The site on this CoA-binding protein from Spirochaetales is made largely of loops, where hydrophobic side chains lie among serines, threonines and exposed backbone. A binder, here a nanobody, has to cover the nonpolar surface without leaving buried polar groups unpaired. Nothing has been assayed, and all structures and binding effects are model predictions.

Target sequence: MTNPAERTVVVLGASDRTDRYSNRAVKELLAHGFKTIPVHPTVKTVYGLPVVPNLDSISPGVDTLTVYVSSQHASPMKESILKLKPKRVIFNPGAENEELEKALDREGIPWMHTCSLVLLSTGRF

Starting nanobody: DVQLVESGGGLVQPGGSLRLSCAASESISNLNFIAWYRQGPGEQRELVAVIWFSDIIAYADSVKGRFTISRDNAKNMVYLLMSNLRPEDTAVYYCNRDTGGPWGQGTQVTVSS

The two are predicted to dock like this:
Amino acid sequence: MTNPAERTVVVLGASDRTDRYSNRAVKELLAHGFKTIPVHPTVKTVYGLPVVPNLDSISPGVDTLTVYVSSQHASPMKESILKLKPKRVIFNPGAENEELEKALDREGIPWMHTCSLVLLSTGRF
Amino acid sequence: DVQLVESGGGLVQPGGSLRLSCAASESISNLNFIAWYRQGPGEQRELVAVIWFSDIIAYADSVKGRFTISRDNAKNMVYLLMSNLRPEDTAVYYCNRDTGGPWGQGTQVTVSS
């Protein structure tokens, strides 16, 4: 696989609560050497990183968007996600979103239903 | 530890421009990010702009379209070009690579007629 330091990962719904999977995902991405951008509307910092409040301000060049928000919260972000143009999107358990998946298909952006933490721990991320 | 020093602040009229500089003591090419924050009187410090070393950039909504963050790896510099300044942009501006600290002394920007 390509060098993690050359791959930027956006974590949509990144929490500062250590008991949340999205919090662990930020920690594990950093530990694996990925450039990591946590996104959350109200969290300000996670593991010494600035938290970006929305996707609209993030310039293109993202390798992976990993989604930890429900379809109800993610569906209004459809145009922002398409403008971000990630090389792929991961829908973690509970984040499945058929409307967004169809939009990604139309734009030719690969996506998958899987757990990012499992991918990281098994070296498949 | 990479030390970061802010400079370039000053007094400017509304609508004016100012360029802030963030000088690093060592190479910045391996840092995950460098961000500009600001803190107004009696306010909490807030994110203004961030550049990741994959060249991905993000801005706070309040400055989008008016501020530009950039970097020069050869000089170990990150810049914040501030245009169309407003009184509410008045603050001490900080550049930072780790939100848990340490923080520098910052550089004061004052927008007043």

Numbering is sequential along each chain, not by an antibody scheme. Each design is compared with the parent sequence, the best one up to that point. Initially, the binder's CDR2 lies against target Thr8, Ile37, Val52 and the Ser57–Val62 loop, while CDR1 and CDR3 meet target Gly48–Pro50.

By the model's reckoning, the CDR1 variant Phe33→Tyr binds about as well as the parent sequence. The ring still covers target Leu49 and Pro50, and the hydroxyl adds a hydrogen bond to the backbone of target Gly48. That bond may only repay the cost of shedding water. The replacement is not kept.

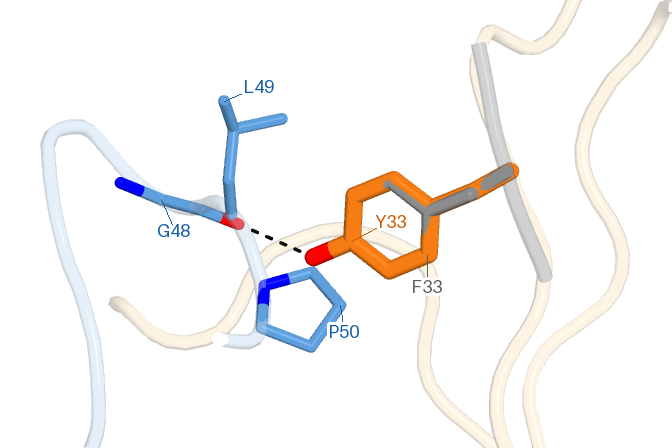
Phe33→Tyr beside target Gly48, Leu49 and Pro50, with the old side chain in gray, the new one in orange and the target in blue. Here and below, any dashes link polar atoms that lie close in one sampled model; only those that persist from model to model count as bonds in the text.

For Ile56→Phe and Tyr59→His in CDR2 with Asp98→Leu in CDR3, predicted affinity is far lower. The model cannot place this binder reliably. Ile56 originally nestles against target Thr8, Gly61 and Val62, whereas the other two residues only graze the target. Crowding by the phenyl ring is plausible but not isolated.

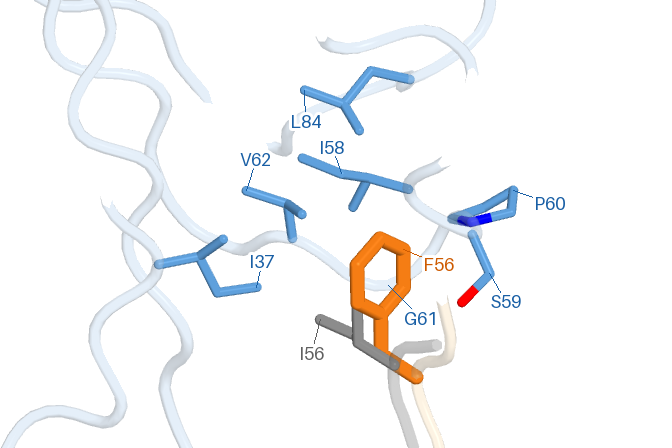
Ile56→Phe laid onto the earlier pose, near target Ile37, Ile58–Val62 and Leu84.

Asn32→Asp in CDR1 is combined with Ser54→Asp and Ile57→Lys in CDR2, and the predicted result is a steep decline. Again, no dependable pose emerges. In the parent, Asn32 skims the target, Ser54 hydrogen-bonds to target Thr8, and the Ile57 backbone pairs with target Ser59. Three new charges may be costly to accommodate here.

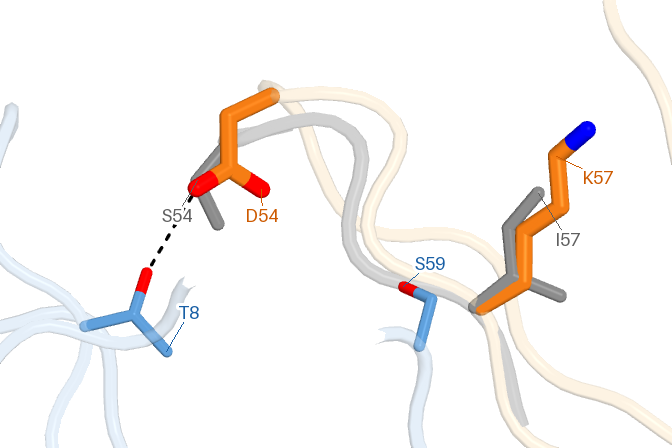
Ile57→Lys and Ser54→Asp with target Thr8 and Ser59.

Against the parent sequence, the CDR2 set Trp52→Met, Ser54→Thr and Tyr59→Phe is computed to bind much more weakly. Tryptophan spans target Ile37 and Val52, but methionine rests on target Pro50 instead. Thr54 lacks the bond to target Thr8, and Phe59 has no lasting contact. Any of these losses could contribute.

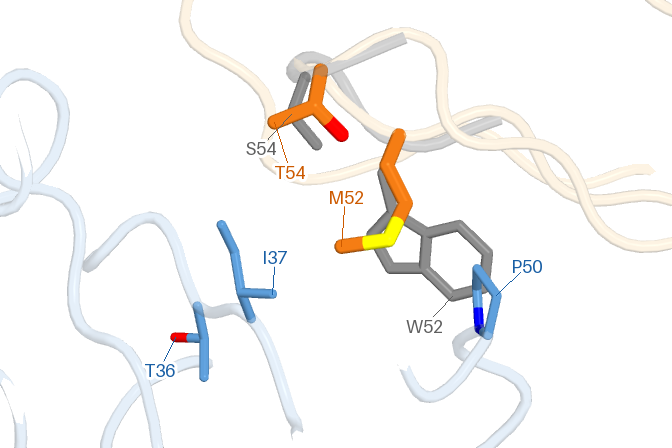
Trp52→Met and Ser54→Thr near target Thr36, Ile37 and Pro50, with the old binder laid onto the new pose.

Once Leu31→Phe is introduced in CDR1, the nanobody is predicted to be a weaker binder. Leucine brushes target Lys35, while phenylalanine finds no steady partner. Binder Ala58 also loses touch with target Ser57, but these small differences do not clearly explain the result.

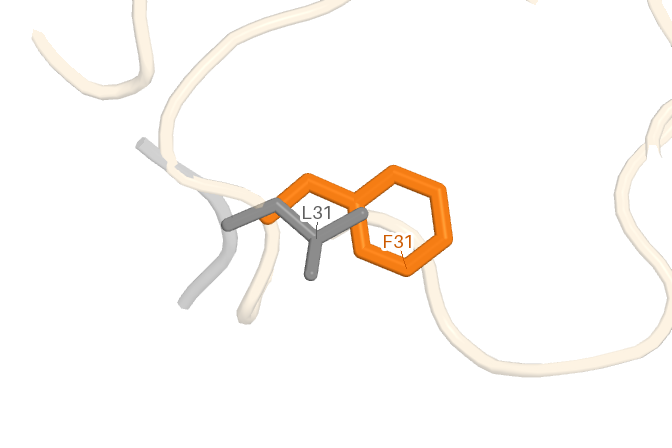
Leu31→Phe, with no target residue close enough to draw.

If Trp52→Phe is made alone, predicted binding goes down. The smaller ring retains target Ile37 but no longer reaches target Val52, suggesting that the breadth of the indole matters.

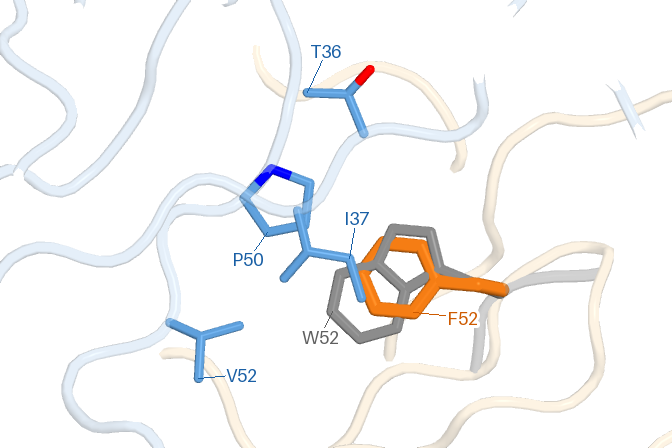
Trp52→Phe with target Thr36, Ile37, Pro50 and Val52.

The model rates Leu31→Phe, Phe33→Tyr and Ile57→Thr together as a stronger binder than the parent sequence. Tyr33 bonds to the target Gly48 backbone, Thr57 preserves the backbone pairing with target Ser59, and Phe31 has no stable contact. Binder Tyr59 now leans on target Ser57 as Ala58 leaves it, although binder Asp61 approaches the like-charged target Asp56. Neither CDR1 replacement helps alone, which points to Thr57 or to the combination. All three enter the parent sequence.

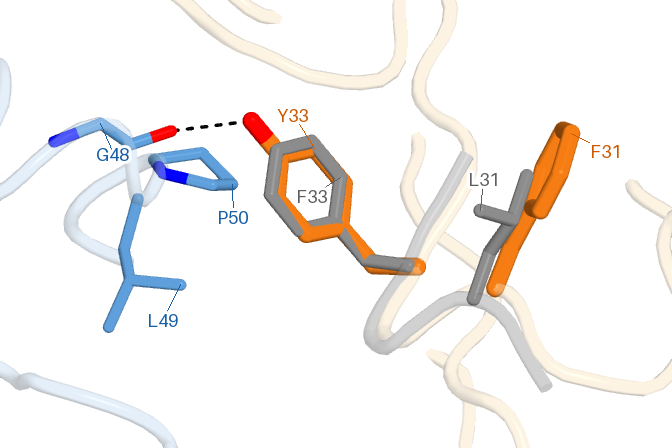
Phe33→Tyr and Leu31→Phe, with target Gly48, Leu49 and Pro50.

With Ile56→Trp, modelled affinity is far below that of the new parent. The binder adopts a different pose, and residue 56 leaves target Thr8, Gly61 and Val62 for target Val52 and Pro53. The indole is probably too large for the original niche.

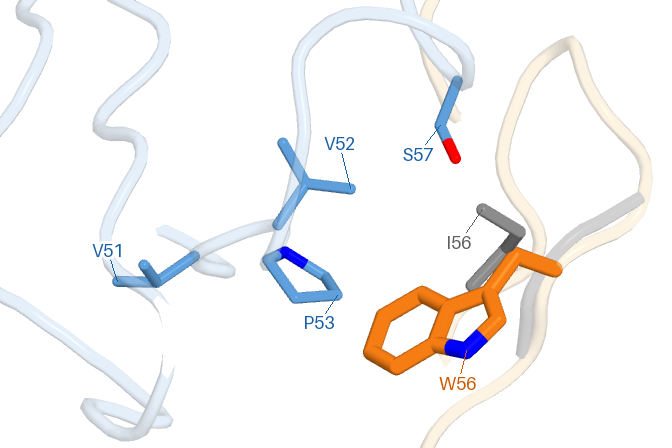
Ile56→Trp near target Val51, Val52, Pro53 and Ser57, with the old binder laid onto the new pose.

The CDR3 replacement Gly100→Arg brings a predicted improvement. Glycine has no persistent contact, whereas arginine lies against target Gly48, with no salt bridge. Elsewhere, binder Thr57 gains a side-chain hydrogen bond to target Ser59 and binder Asp61 is no longer near target Asp56, though binder Phe53 eases off target Lys35. The benefit may therefore be partly indirect. Arg100 is carried forward.

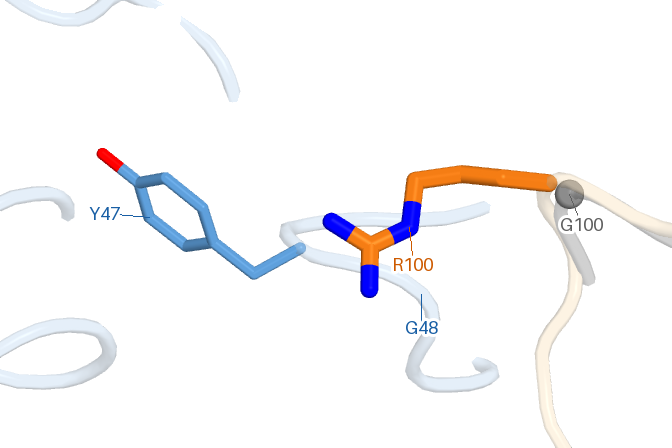
Gly100→Arg beside target Tyr47 and Gly48.

Relative to this parent, Phe31→Leu, Tyr59→Trp and Arg100→Glu together give weaker computed binding. Leu31 still grazes target Lys35, and Glu100 still meets target Gly48. Trp59 keeps its backbone bond to target Ser57 and adds packing there, while binder framework Lys64 loses that serine. The charge reversal or the larger ring could be responsible, but the contacts do not settle the cause.

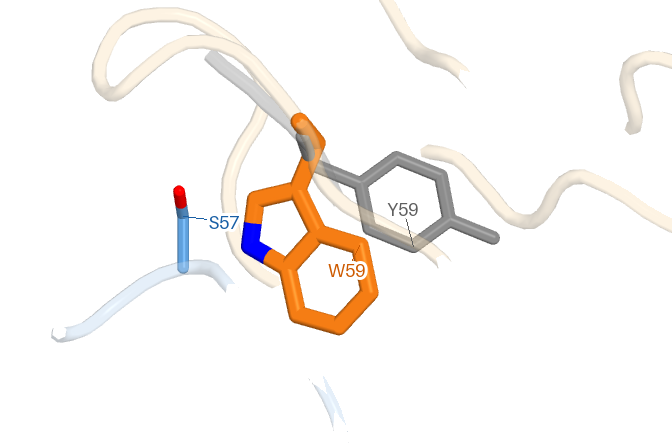
Tyr59→Trp beside target Ser57.

Once Phe31→Tyr, Ala58→Ser and Thr99→Asn are introduced, predicted binding is much weaker. No trustworthy pose is found. In the parent, Phe31 is peripheral, but Ala58 in CDR2 sits against target Val52 and Ile58, a nonpolar setting that probably suits a hydroxyl poorly. Thr99 in CDR3 fits among target Thr45, Gly48 and Pro50 and bonds to the Gly48 backbone, an arrangement asparagine may not reproduce.

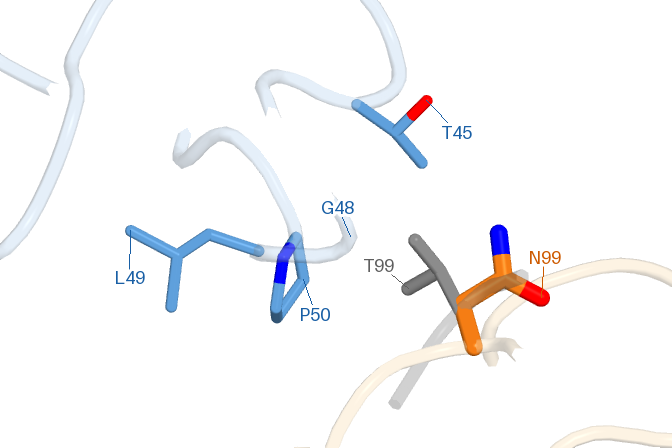
Thr99→Asn with target Thr45, Gly48, Leu49 and Pro50.

If Ile56→Leu is made, predicted binding falls sharply. Leucine keeps target Thr8 and Gly61 but trades Val62 for Ser59 and Pro60, and binder Thr57 loses its side-chain bond to target Ser59. Because these residues are isomers, the niche appears to select for shape as well as size.

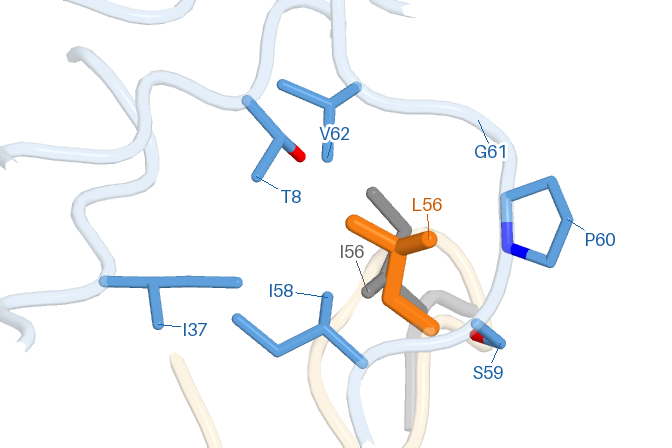
Ile56→Leu among target Thr8, Ile37 and Ile58–Val62.

By the model's estimate, Ser29→Leu and Ile34→Met in CDR1 with Ser54→Lys make a far weaker binder. The CDR1 positions have little or no target contact before or after. Lys54 gives up the hydrogen bond to target Thr8 and only skims target Glu6. That loss is a likely contributor, though it is not tested separately.

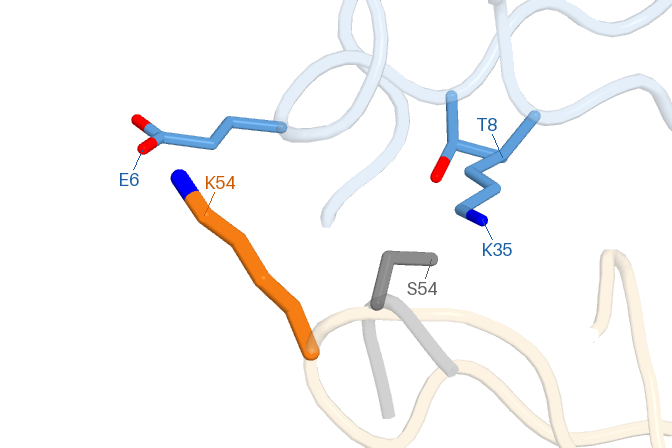
Ser54→Lys near target Glu6, Thr8 and Lys35.

For Asn32→Leu, predicted affinity is lower than the parent's. Asparagine lightly touches target Leu30, Lys35, Thr36 and Leu49, whereas leucine presses against Lys35 alone, as binder Phe53 now also does. The small amide may suit this partly polar edge better.

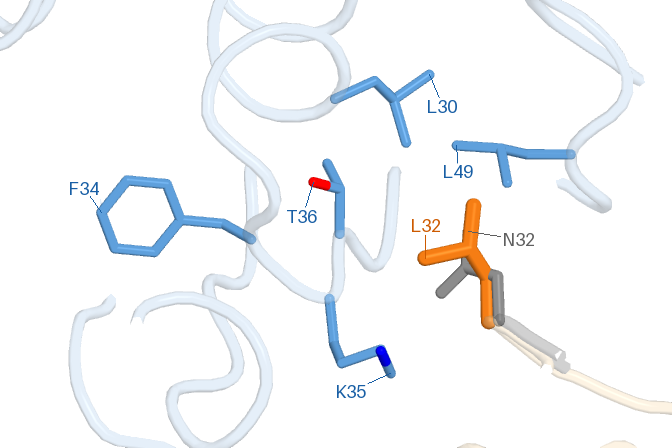
Asn32→Leu near target Leu30, Phe34, Lys35, Thr36 and Leu49.

The reversion Thr57→Ile produces a predicted decline. The backbone bonds to target Ser59 remain, but isoleucine has no hydroxyl for the side-chain bond, and a new contact between binder Arg100 and target Tyr47 does not compensate. This isolates a contribution from Thr57, probably through its polar group.

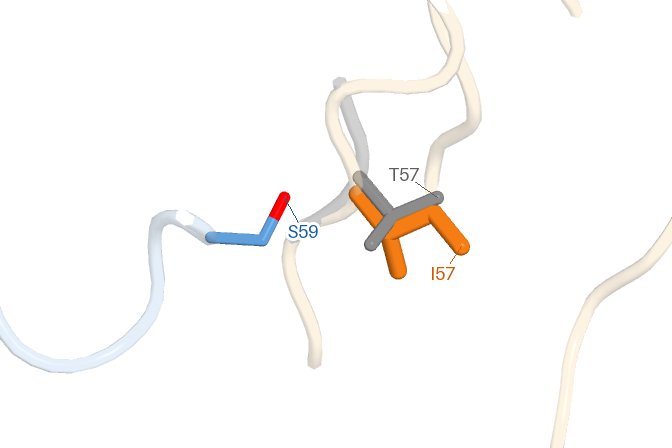
Thr57→Ile beside target Ser59.

Compared with the parent sequence, Trp52→Val is modelled as much weaker. Valine touches target Lys35 and Ile37 but misses target Val52, and binder Thr99 loses target Pro50. Despite a new backbone bond from binder Phe31 to target Lys35, so short a side chain apparently cannot fill the space the indole leaves.

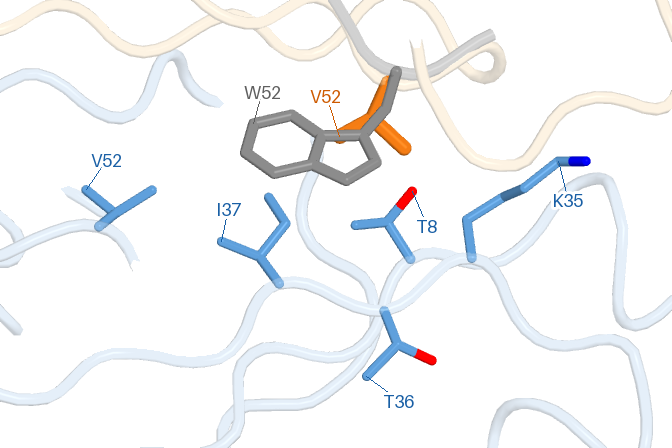
Trp52→Val near target Thr8, Lys35, Thr36, Ile37 and Val52.

Once Phe53→Thr is introduced in CDR2, the nanobody is expected to bind about as tightly as before. Both side chains only graze target Lys35. The contact of binder Trp52 with target Val52 and the Thr57 side-chain bond also lapse, so neither alone fully explains the earlier outcomes. The parent sequence is retained.

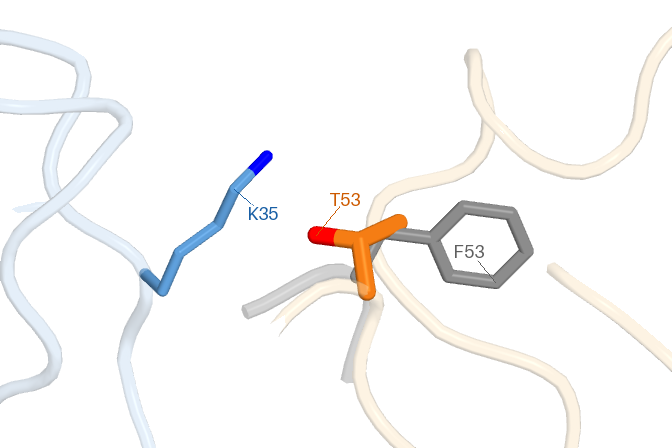
Phe53→Thr beside target Lys35.

The best design carries Leu31→Phe, Phe33→Tyr, Ile57→Thr and Gly100→Arg. It has a confidently modelled interface and is predicted to bind far better than the starting nanobody.

Final nanobody: DVQLVESGGGLVQPGGSLRLSCAASESISNFNYIAWYRQGPGEQRELVAVIWFSDITAYADSVKGRFTISRDNAKNMVYLLMSNLRPEDTAVYYCNRDTRGPWGQGTQVTVSS

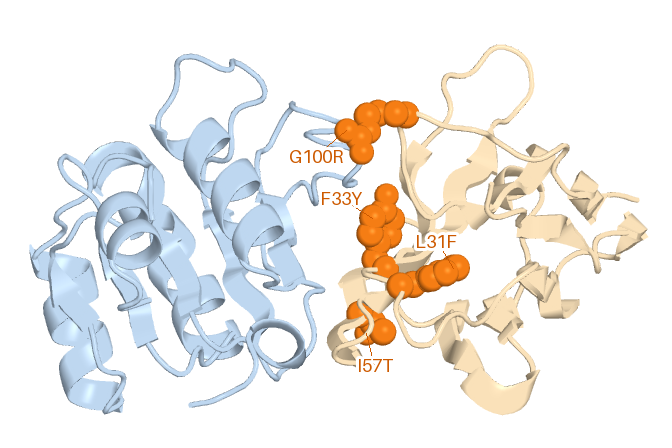
The final complex, with the target in pale blue, the binder in pale orange and side chains that differ from the start as orange spheres.

For this target, the predictions favor a closely fitted CDR2, with tryptophan at binder position 52 over target Ile37 and Val52, isoleucine at 56 against target Thr8, Gly61 and Val62, and threonine at 57 paired with target Ser59. Ser54 bonding to target Thr8, Ala58 on the hydrophobic patch and Thr99 at the target Gly48 backbone also appear worth keeping, although they are replaced only in combination. Around target Gly48–Pro50, the model accepts phenylalanine or tyrosine at binder position 33 and prefers arginine to glycine at 100, while position 53 tolerates a small polar residue. The predictions disfavor shrinking Trp52, enlarging or reshaping Ile56, and putting leucine at 32 or isoleucine at 57. On weaker evidence, they also disfavor a charge at 54.